Client: How does a helical binder grip a site made mostly of loops, where exposed backbone and polar side chains mingle with greasy ones? This one belongs to a DUF5666 domain-containing protein from a Vulcanimicrobiota bacterium.

Target: MKRSFFLLSAMLALAPSALWAHPSHTLSFSGRLVGIHYQQPSIDVRVGAKTLEVRVTPNTSIQRSGVFATLASLRLGDRVEVLAARSGKMLVAQSISAH

Starting minibinder, 84 residues: QNFEFFQVLFAQIFKNATKVKTPSQKKTVEKQFKEIQKDFNKWIKTLEKKSKKGKSEEEKEFIKQVKRYYKEAQKAIRRLLKKI

Folding the sequences together gives this model.
């Protein structure tokens, strides 16, 4: 499937879905933002001695200091609180609250 | 690379716009939208420069489809922001 077709399909699915209603495993954690990967996109959050990679999606809600934000608003070194759903070995952010 | 990043950004702007309840929140979302539009246009100009130097008709078609896709996304965001 061509990248352009995939992009169009993903954008048209902006409406809320039942995804929120059925997370099999949800995790809440906080740590320091130590990386941003623009290709997936995803972020790296350092929690104690571990670094967790968390996928950011069109449905991920982001706030910074209590204000509406986007992935572009996040800065390395931010303290972040993440609510994520586990999908296999991948963590998918449902919400990110940065300070 | 960057198109998946911008896909997430415009979708998040749209979602934030649907949650606006105050004029202050509206201004925040409008500012974010304008900033992301600027970054997106800069990225497109970079792609267009590379496409001219390259031989690739496939790359030209990709850029055209990316521009079309995001034109529709931007229209949807503008319509929503006008309503509030």
């Amino acid at each position: 499937m061509k990248r352009s077709f995939f992009l169009l399909s993903a954008m048209l699915a902006l409406a809320p879905s039942a995804l929120w209603a059925h997370p099999s495993h949800t995790l809440s954690f906080s740590g320091r933002l130590v990386g941003i990967h623009y290709q997936q996109p995803s972020i790296d959050v350092r929690v104690g001695a571990k670094t967790l990679e968390v996928r950011v999606t069109p449905n991920t809600s982001i706030q910074r200091s209590g204000v509406f934000a986007t992935l572009a608003s996040l800065r390395l070194g931010d303290r972040v609180e993440v609510l994520a759903a586990r999908s296999g070995k991948m963590l998918v952010a449902q919400s990110i609250s940065a300070h | 690379q960057n198109f998946e990043f911008f896909q997430v950004l415009f979708a998040q702007i749209f979602k934030n716009a649907t949650k606006v309840k105050t004029p202050s929140q509206k201004k925040t979302v409008e500012k974010q939208f304008k900033e992301i539009q600027k970054d997106f246009n800069k990225w497109i100009k970079t792609l267009e420069k590379k496409s001219k130097k390259g031989k690739s008709e496939e790359e030209k078609e990709f850029i055209k489809q990316v521009k079309r896709y995001y034109k529709e996304a931007q229209k949807a965001i503008r319509r929503l922001l006008k309503k509030i």

Consultant: It has to cover the greasy groups while replacing the hydrogen bonds that the polar ones make with water. All structures and binding changes here are computed, and none is confirmed by measurement.

Client: Each candidate changes the binder, starting from the best design so far. Are Phe5 to Tyr and Gln32 to Leu expected to enhance or reduce affinity?

Consultant: Expected to enhance it, so both carry forward. On the binder's first helix, Tyr5 rests against target Tyr38 and Leu71, as Phe did. On the second, Leu32 trades a hydrogen bond to target Phe68's backbone for packing against Phe68 and Ala69, and binder Thr28 and Val29 also reach that ring. Better burial of the ring may help, though neither change is isolated.

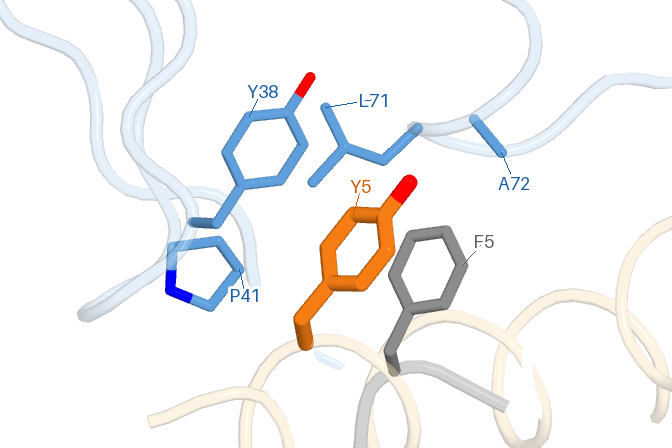
Phe5 to Tyr near target Tyr38, Pro41, Leu71 and Ala72, with the old side chain gray, the new orange and the target's residues blue. Only one of the repeated predictions is pictured each time, with dashes for its possible hydrogen bonds; some don't hold up in repeat predictions, and the text doesn't count them.

Client: Do Tyr5 to Phe and Asn16 to Ser favour binding or disfavour it?

Consultant: They are predicted to disfavour it and are dropped. Phe5 keeps the ring's contacts and adds target Ala72. Ser16 still touches target Phe68 but loses Asn's hydrogen bond to the Ala69 backbone, plausibly because it is too short.

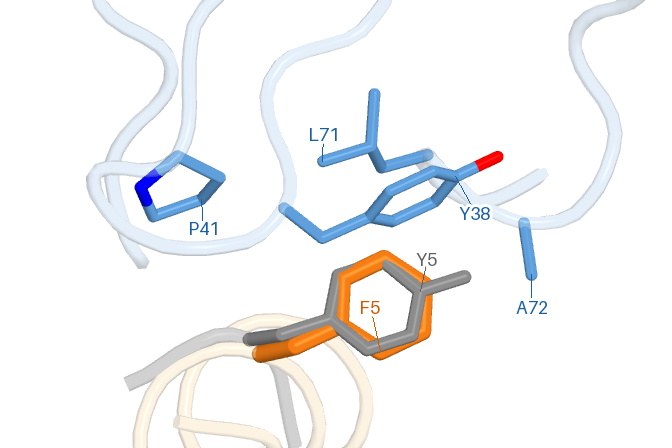
Tyr5 to Phe beside target Tyr38, Pro41, Leu71 and Ala72.

Client: Where does a candidate with Phe3 to Ile and Ala76 to Ser land?

Consultant: On par in the predictions, and ties are not kept. Neither position, on the first and third helices respectively, holds a steady target contact before or after.

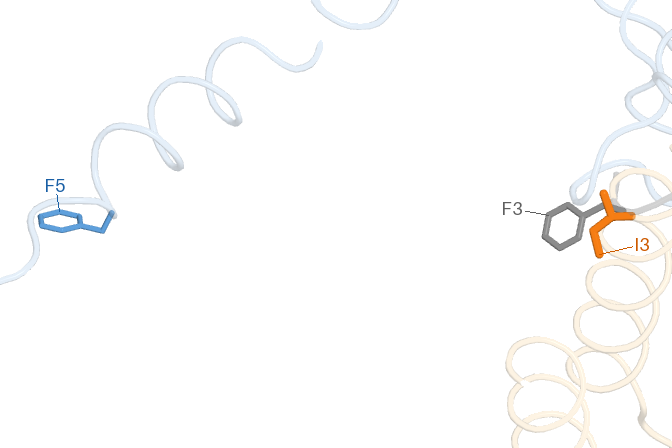
Phe3 to Ile, with the target's Phe5.

Client: Better, worse or a tie for Gln12 to Asp with Leu32 to Ile?

Consultant: Predicted far worse, with no reliable placement of the binder. Gln12 hydrogen-bonds to the backbone of target Thr57, Thr60 and Leu71. Asp is shorter, charged and unable to donate hydrogen bonds, so it probably cannot substitute. Ile32 may also disturb Leu's fit against target Phe68 and Ala69.

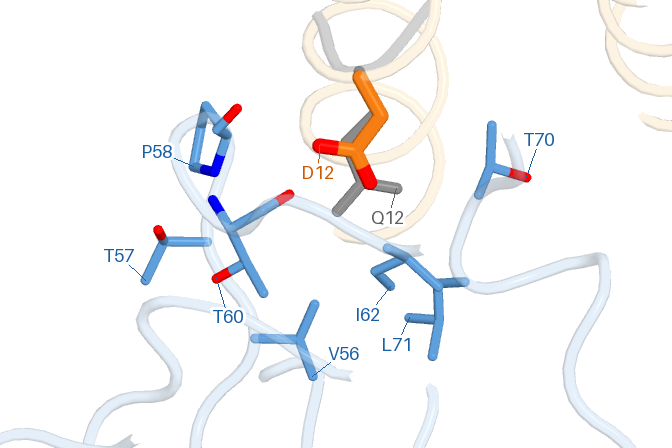
Gln12 to Asp, laid onto the earlier pose, among target Val56, Thr57, Pro58, Thr60, Ile62, Thr70 and Leu71.

Client: Should Phe3 to Leu with Leu32 to Val raise or lower affinity?

Consultant: It is expected to lower it, so both are dropped. Position 3 stays clear of the interface. Val32 gives up target Phe68 and Ala69 and only grazes Thr70 and Ser73, while binder Thr28 loses Phe68. That lost packing is the likelier cause.

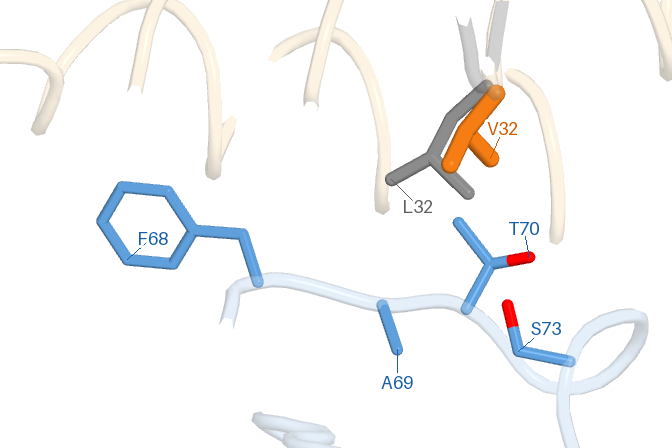
Leu32 to Val near target Phe68, Ala69, Thr70 and Ser73.

Client: Is binding favoured by Glu4 to Ala and Gln12 to Glu?

Consultant: It is strongly disfavoured in the model, which finds no dependable binding position. Glu4 only skims target Gln39, Gln40 and Pro41, so suspicion falls on position 12. Glu has Gln's length, but its carboxylate would face backbone oxygens without a hydrogen to offer.

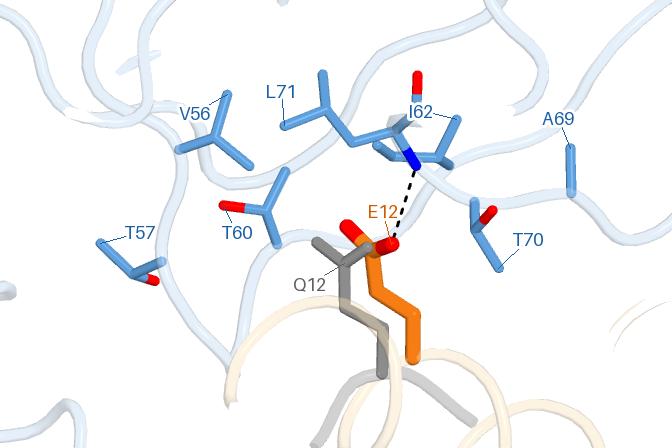
Gln12 to Glu among target Val56, Thr57, Thr60, Ile62, Ala69, Thr70 and Leu71.

Client: Where do Gln1 to Ser and Glu4 to Pro land against the best design so far?

Consultant: Above it in predicted binding, and both carry forward. Ser1, like Gln, just brushes target Tyr38 and Gln39. Pro4 turns a glancing contact into packing against target Gln39, and binder Tyr5 gains target Ala72. Proline suits a helix's first turn and may steady it, though Ser could share the credit.

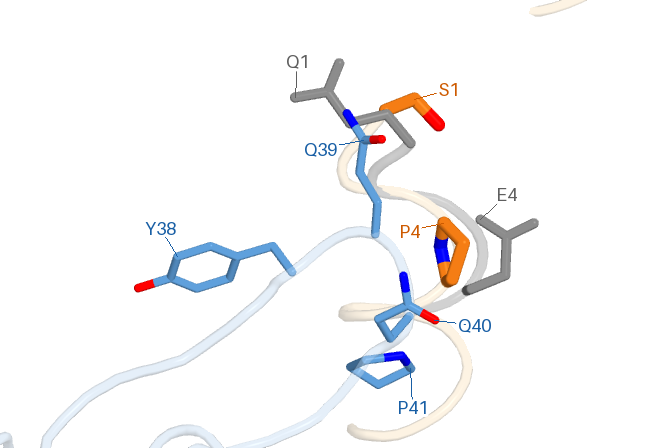
Glu4 to Pro and Gln1 to Ser beside target Tyr38, Gln39, Gln40 and Pro41.

Client: How would you tag Ala11 to Gly with Arg78 to Lys?

Consultant: A predicted tie. Losing the methyl loosens contact with target Pro58, but binder Val8, Gln12 and Lys15 gain packing against target Val56, Pro58 and Asn59 respectively, perhaps compensating. Position 78 stays off the interface.

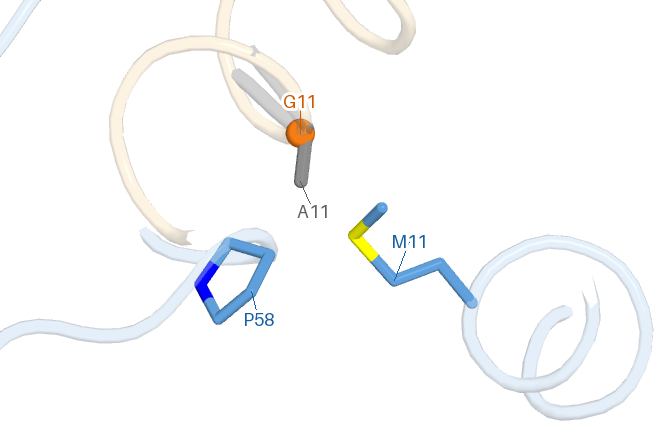
Ala11 to Gly near target Met11 and Pro58, with the old binder laid onto the new pose.

Client: Are Leu32 to Asn and Ile36 to Thr expected to enhance or reduce affinity?

Consultant: Expected to do neither. Asn32 makes only fleeting contacts where Leu leans on target Ala69, Thr36 lets go of target Thr70, and binder Val29 loses target Phe68. The contacts do not explain the tie, but it suggests position 32 need not be hydrophobic.

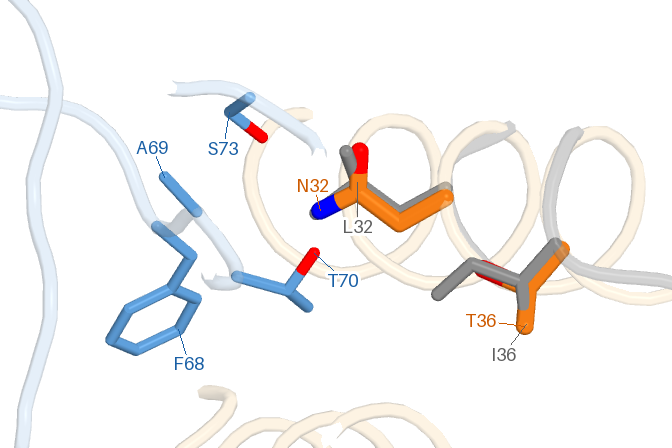
Leu32 to Asn and Ile36 to Thr near target Phe68, Ala69, Thr70 and Ser73, with the old binder laid onto the new pose.

Client: Do Ala11 to Gly and Thr18 to Lys favour binding?

Consultant: No effect either way is predicted. Gly again eases off target Pro58 while binder Val8 and Gln12 gain packing, so the methyl appears dispensable. Neither residue at position 18 engages the target.

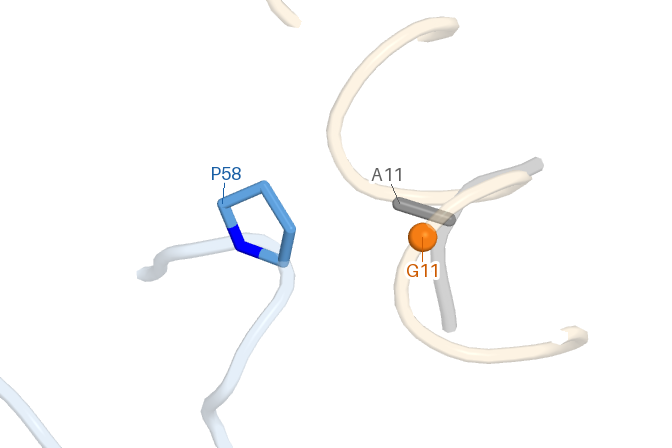
Ala11 to Gly beside target Pro58.

Client: Where do Leu80 to Val and Ile84 to Ala land?

Consultant: Level, by prediction. Both shorten side chains near the binder's C-terminus that have no lasting target contact.

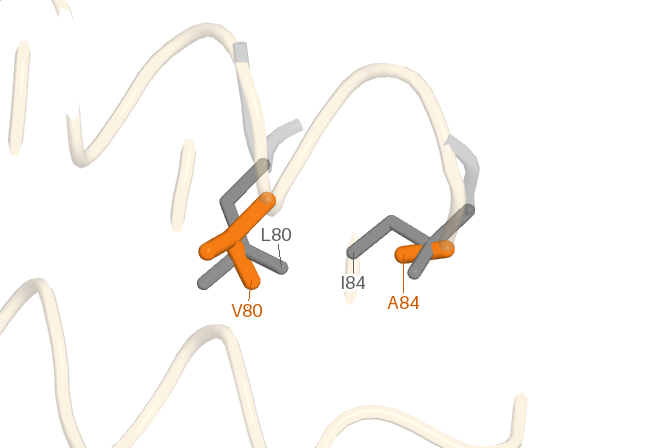
Leu80 to Val and Ile84 to Ala, with no target residue close enough to draw.

Client: Better, worse or a tie for Arg68 to Lys with Ala76 to Lys?

Consultant: A computed tie. Both lie on the binder's third helix, where the added positive charge finds no steady target partner.

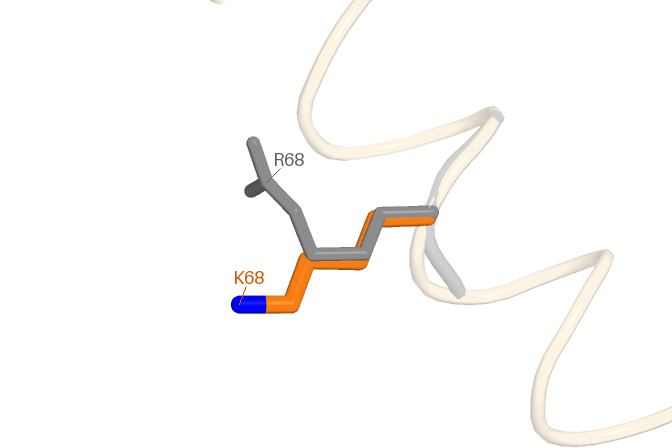
Arg68 to Lys, with no target residue in range.

Client: Should Ser1 to Asn with Ile13 to Gln strengthen or weaken affinity?

Consultant: It is expected to weaken it, so neither is kept. Asn1 brushes only target Gln39, and Gln13 still meets target Thr70. Binder Gln12 gains target Ile62 but loses its bond to Thr57, while binder Pro4 and Ile36 lose their packing. The changes may shift how the first helix sits.

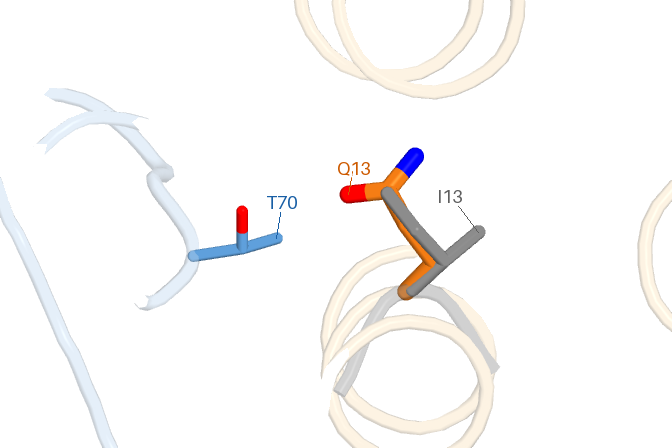
Ile13 to Gln beside target Thr70.

Client: Do Glu57 to Lys and Lys82 to Ala favour or disfavour binding?

Consultant: Neither, the predictions suggest. Reversing one charge and removing another on the binder's third helix involves no steady target contact.

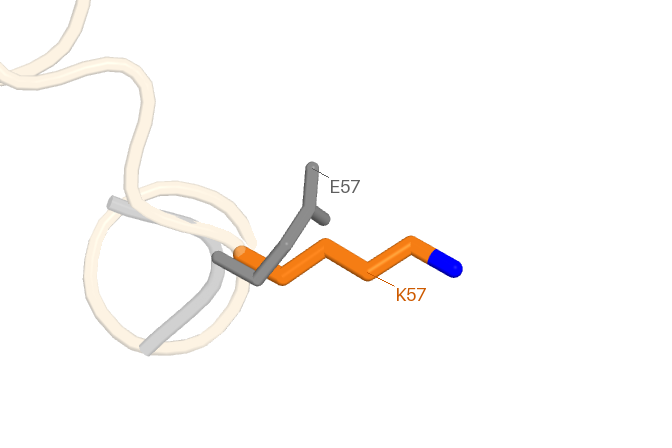
Glu57 to Lys, with no target residue near enough to show.

Client: Where do Tyr5 to Glu and Leu9 to Phe land?

Consultant: Far below the best design so far in predicted binding, with no trustworthy pose. Tyr5 and Leu9 together cover target Leu71 and Ala72. Glu would put charge on that greasy patch and Phe might crowd it, so either could be responsible.

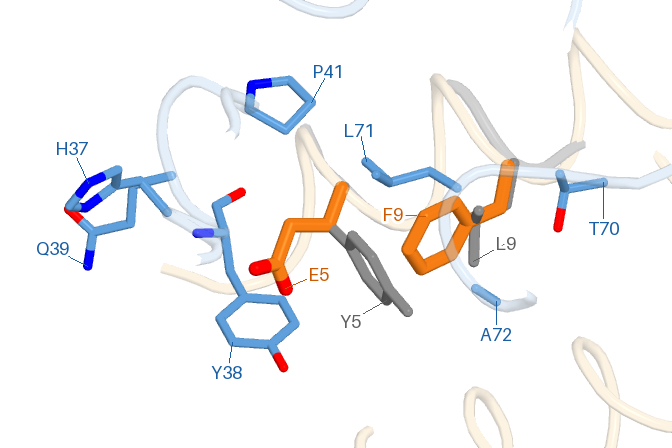
Tyr5 to Glu and Leu9 to Phe, laid onto the earlier pose, near target His37, Tyr38, Gln39, Pro41, Thr70, Leu71 and Ala72.

Client: What tag goes on Ile36 to Ala with Arg78 to Lys?

Consultant: A predicted tie. Ala36 cannot reach target Thr70, binder Leu32 regains target Phe68, and Lys78 stays uninvolved. As with Thr at 36, the lost contact seems expendable.

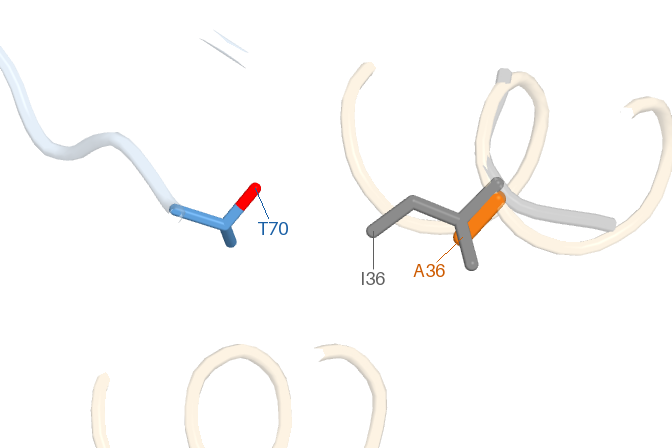
Ile36 to Ala beside target Thr70.

Client: Are Leu9 to Met and Val20 to Ile expected to enhance or reduce affinity?

Consultant: Expected to reduce it sharply, so both are dropped. Met9 keeps target Leu71 and Ala72 and adds Thr70, which binder Ile36 loses. In a binder loop, Ile20 grazes target Phe68 as Val does. These contacts do not explain so large a drop, though Leu's compact shape may matter.

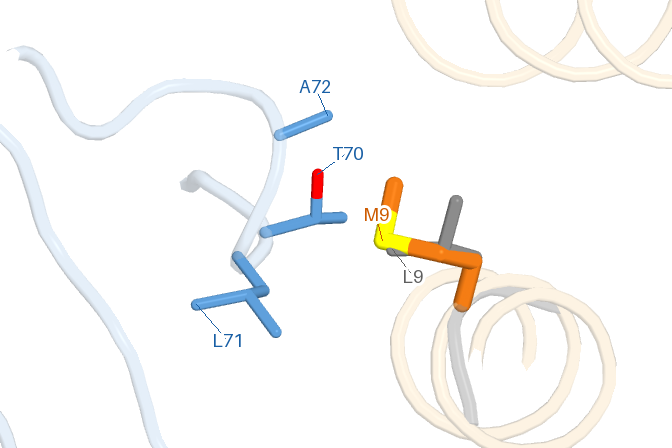
Leu9 to Met near target Thr70, Leu71 and Ala72, with the old binder laid onto the new pose.

Client: Do Asn16 to Met and Val29 to Ile favour binding?

Consultant: They disfavour it in the model and are set aside. Both still touch target Phe68, but Met, like Ser, lacks the bond to target Ala69's backbone, a plausible shared cause. Binder Lys19 also loses its hydrogen bond to target Ser61 and its contact with Phe68.

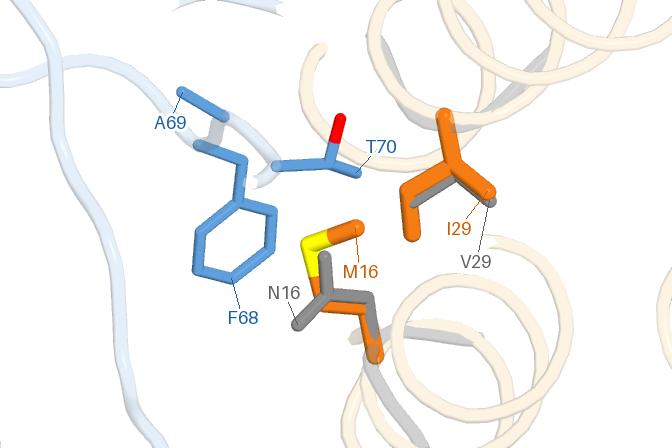
Asn16 to Met and Val29 to Ile near target Phe68, Ala69 and Thr70, with the old binder laid onto the new pose.

Client: Where do Tyr5 to Ala and Ala11 to Ser land?

Consultant: Below, by prediction. Ala5 keeps target Tyr38 but loses Leu71 and Ala72, and binder Pro4 slips off target Gln39. Ser11 retains target Pro58, so the missing ring is the likelier cause.

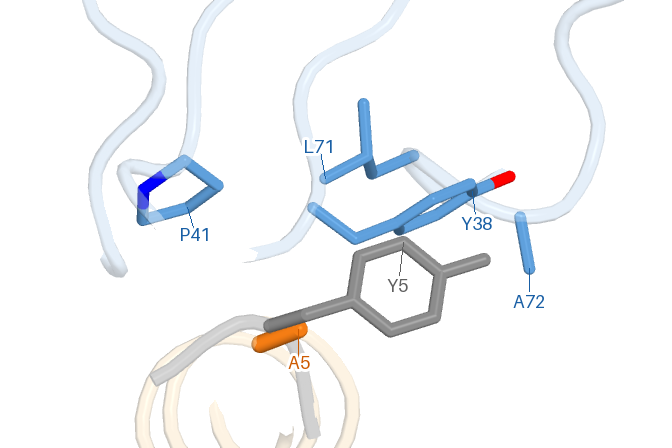
Tyr5 to Ala beside target Tyr38, Pro41, Leu71 and Ala72.

Client: Which design is best overall?

Consultant: The one carrying Gln1 to Ser, Glu4 to Pro, Phe5 to Tyr and Gln32 to Leu. It is predicted to bind better than the start, with a confidently modelled interface.

Final sequence: SNFPYFQVLFAQIFKNATKVKTPSQKKTVEKLFKEIQKDFNKWIKTLEKKSKKGKSEEEKEFIKQVKRYYKEAQKAIRRLLKKI

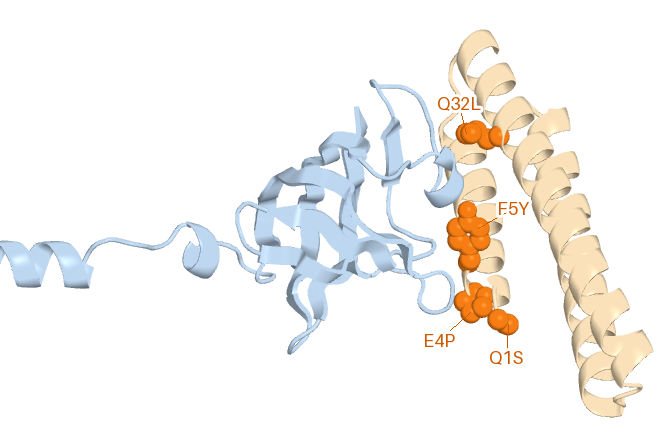
The final complex, with the target pale blue, the binder pale orange and side chains that differ from the start as orange spheres.

Client: So what does this target want from a binder?

Consultant: The predictions favour a first helix that offers amides to the target's backbone: Gln12 for Thr57, Thr60 and Leu71, and Asn16 for Ala69. Beside them, they favour an aromatic ring at binder position 5 and Leu at 9 over target Leu71 and Ala72, with Pro4 and Ser1 at the helix's start. Binder Val8, Ile13, Lys15 and Lys19 complete that face, while the second helix helps enclose target Phe68. Leu suits binder position 32 and Asn appears tolerated, whereas candidates with Val or Ile, which branch close to the backbone, fare worse.

Since changes come in pairs, individual roles remain inferences. Still, the predictions argue against acids at binder position 12, small or charged residues at 5, replacing Leu9, and losing the amide at 16. Positions 11 and 36 and the third helix appear forgiving.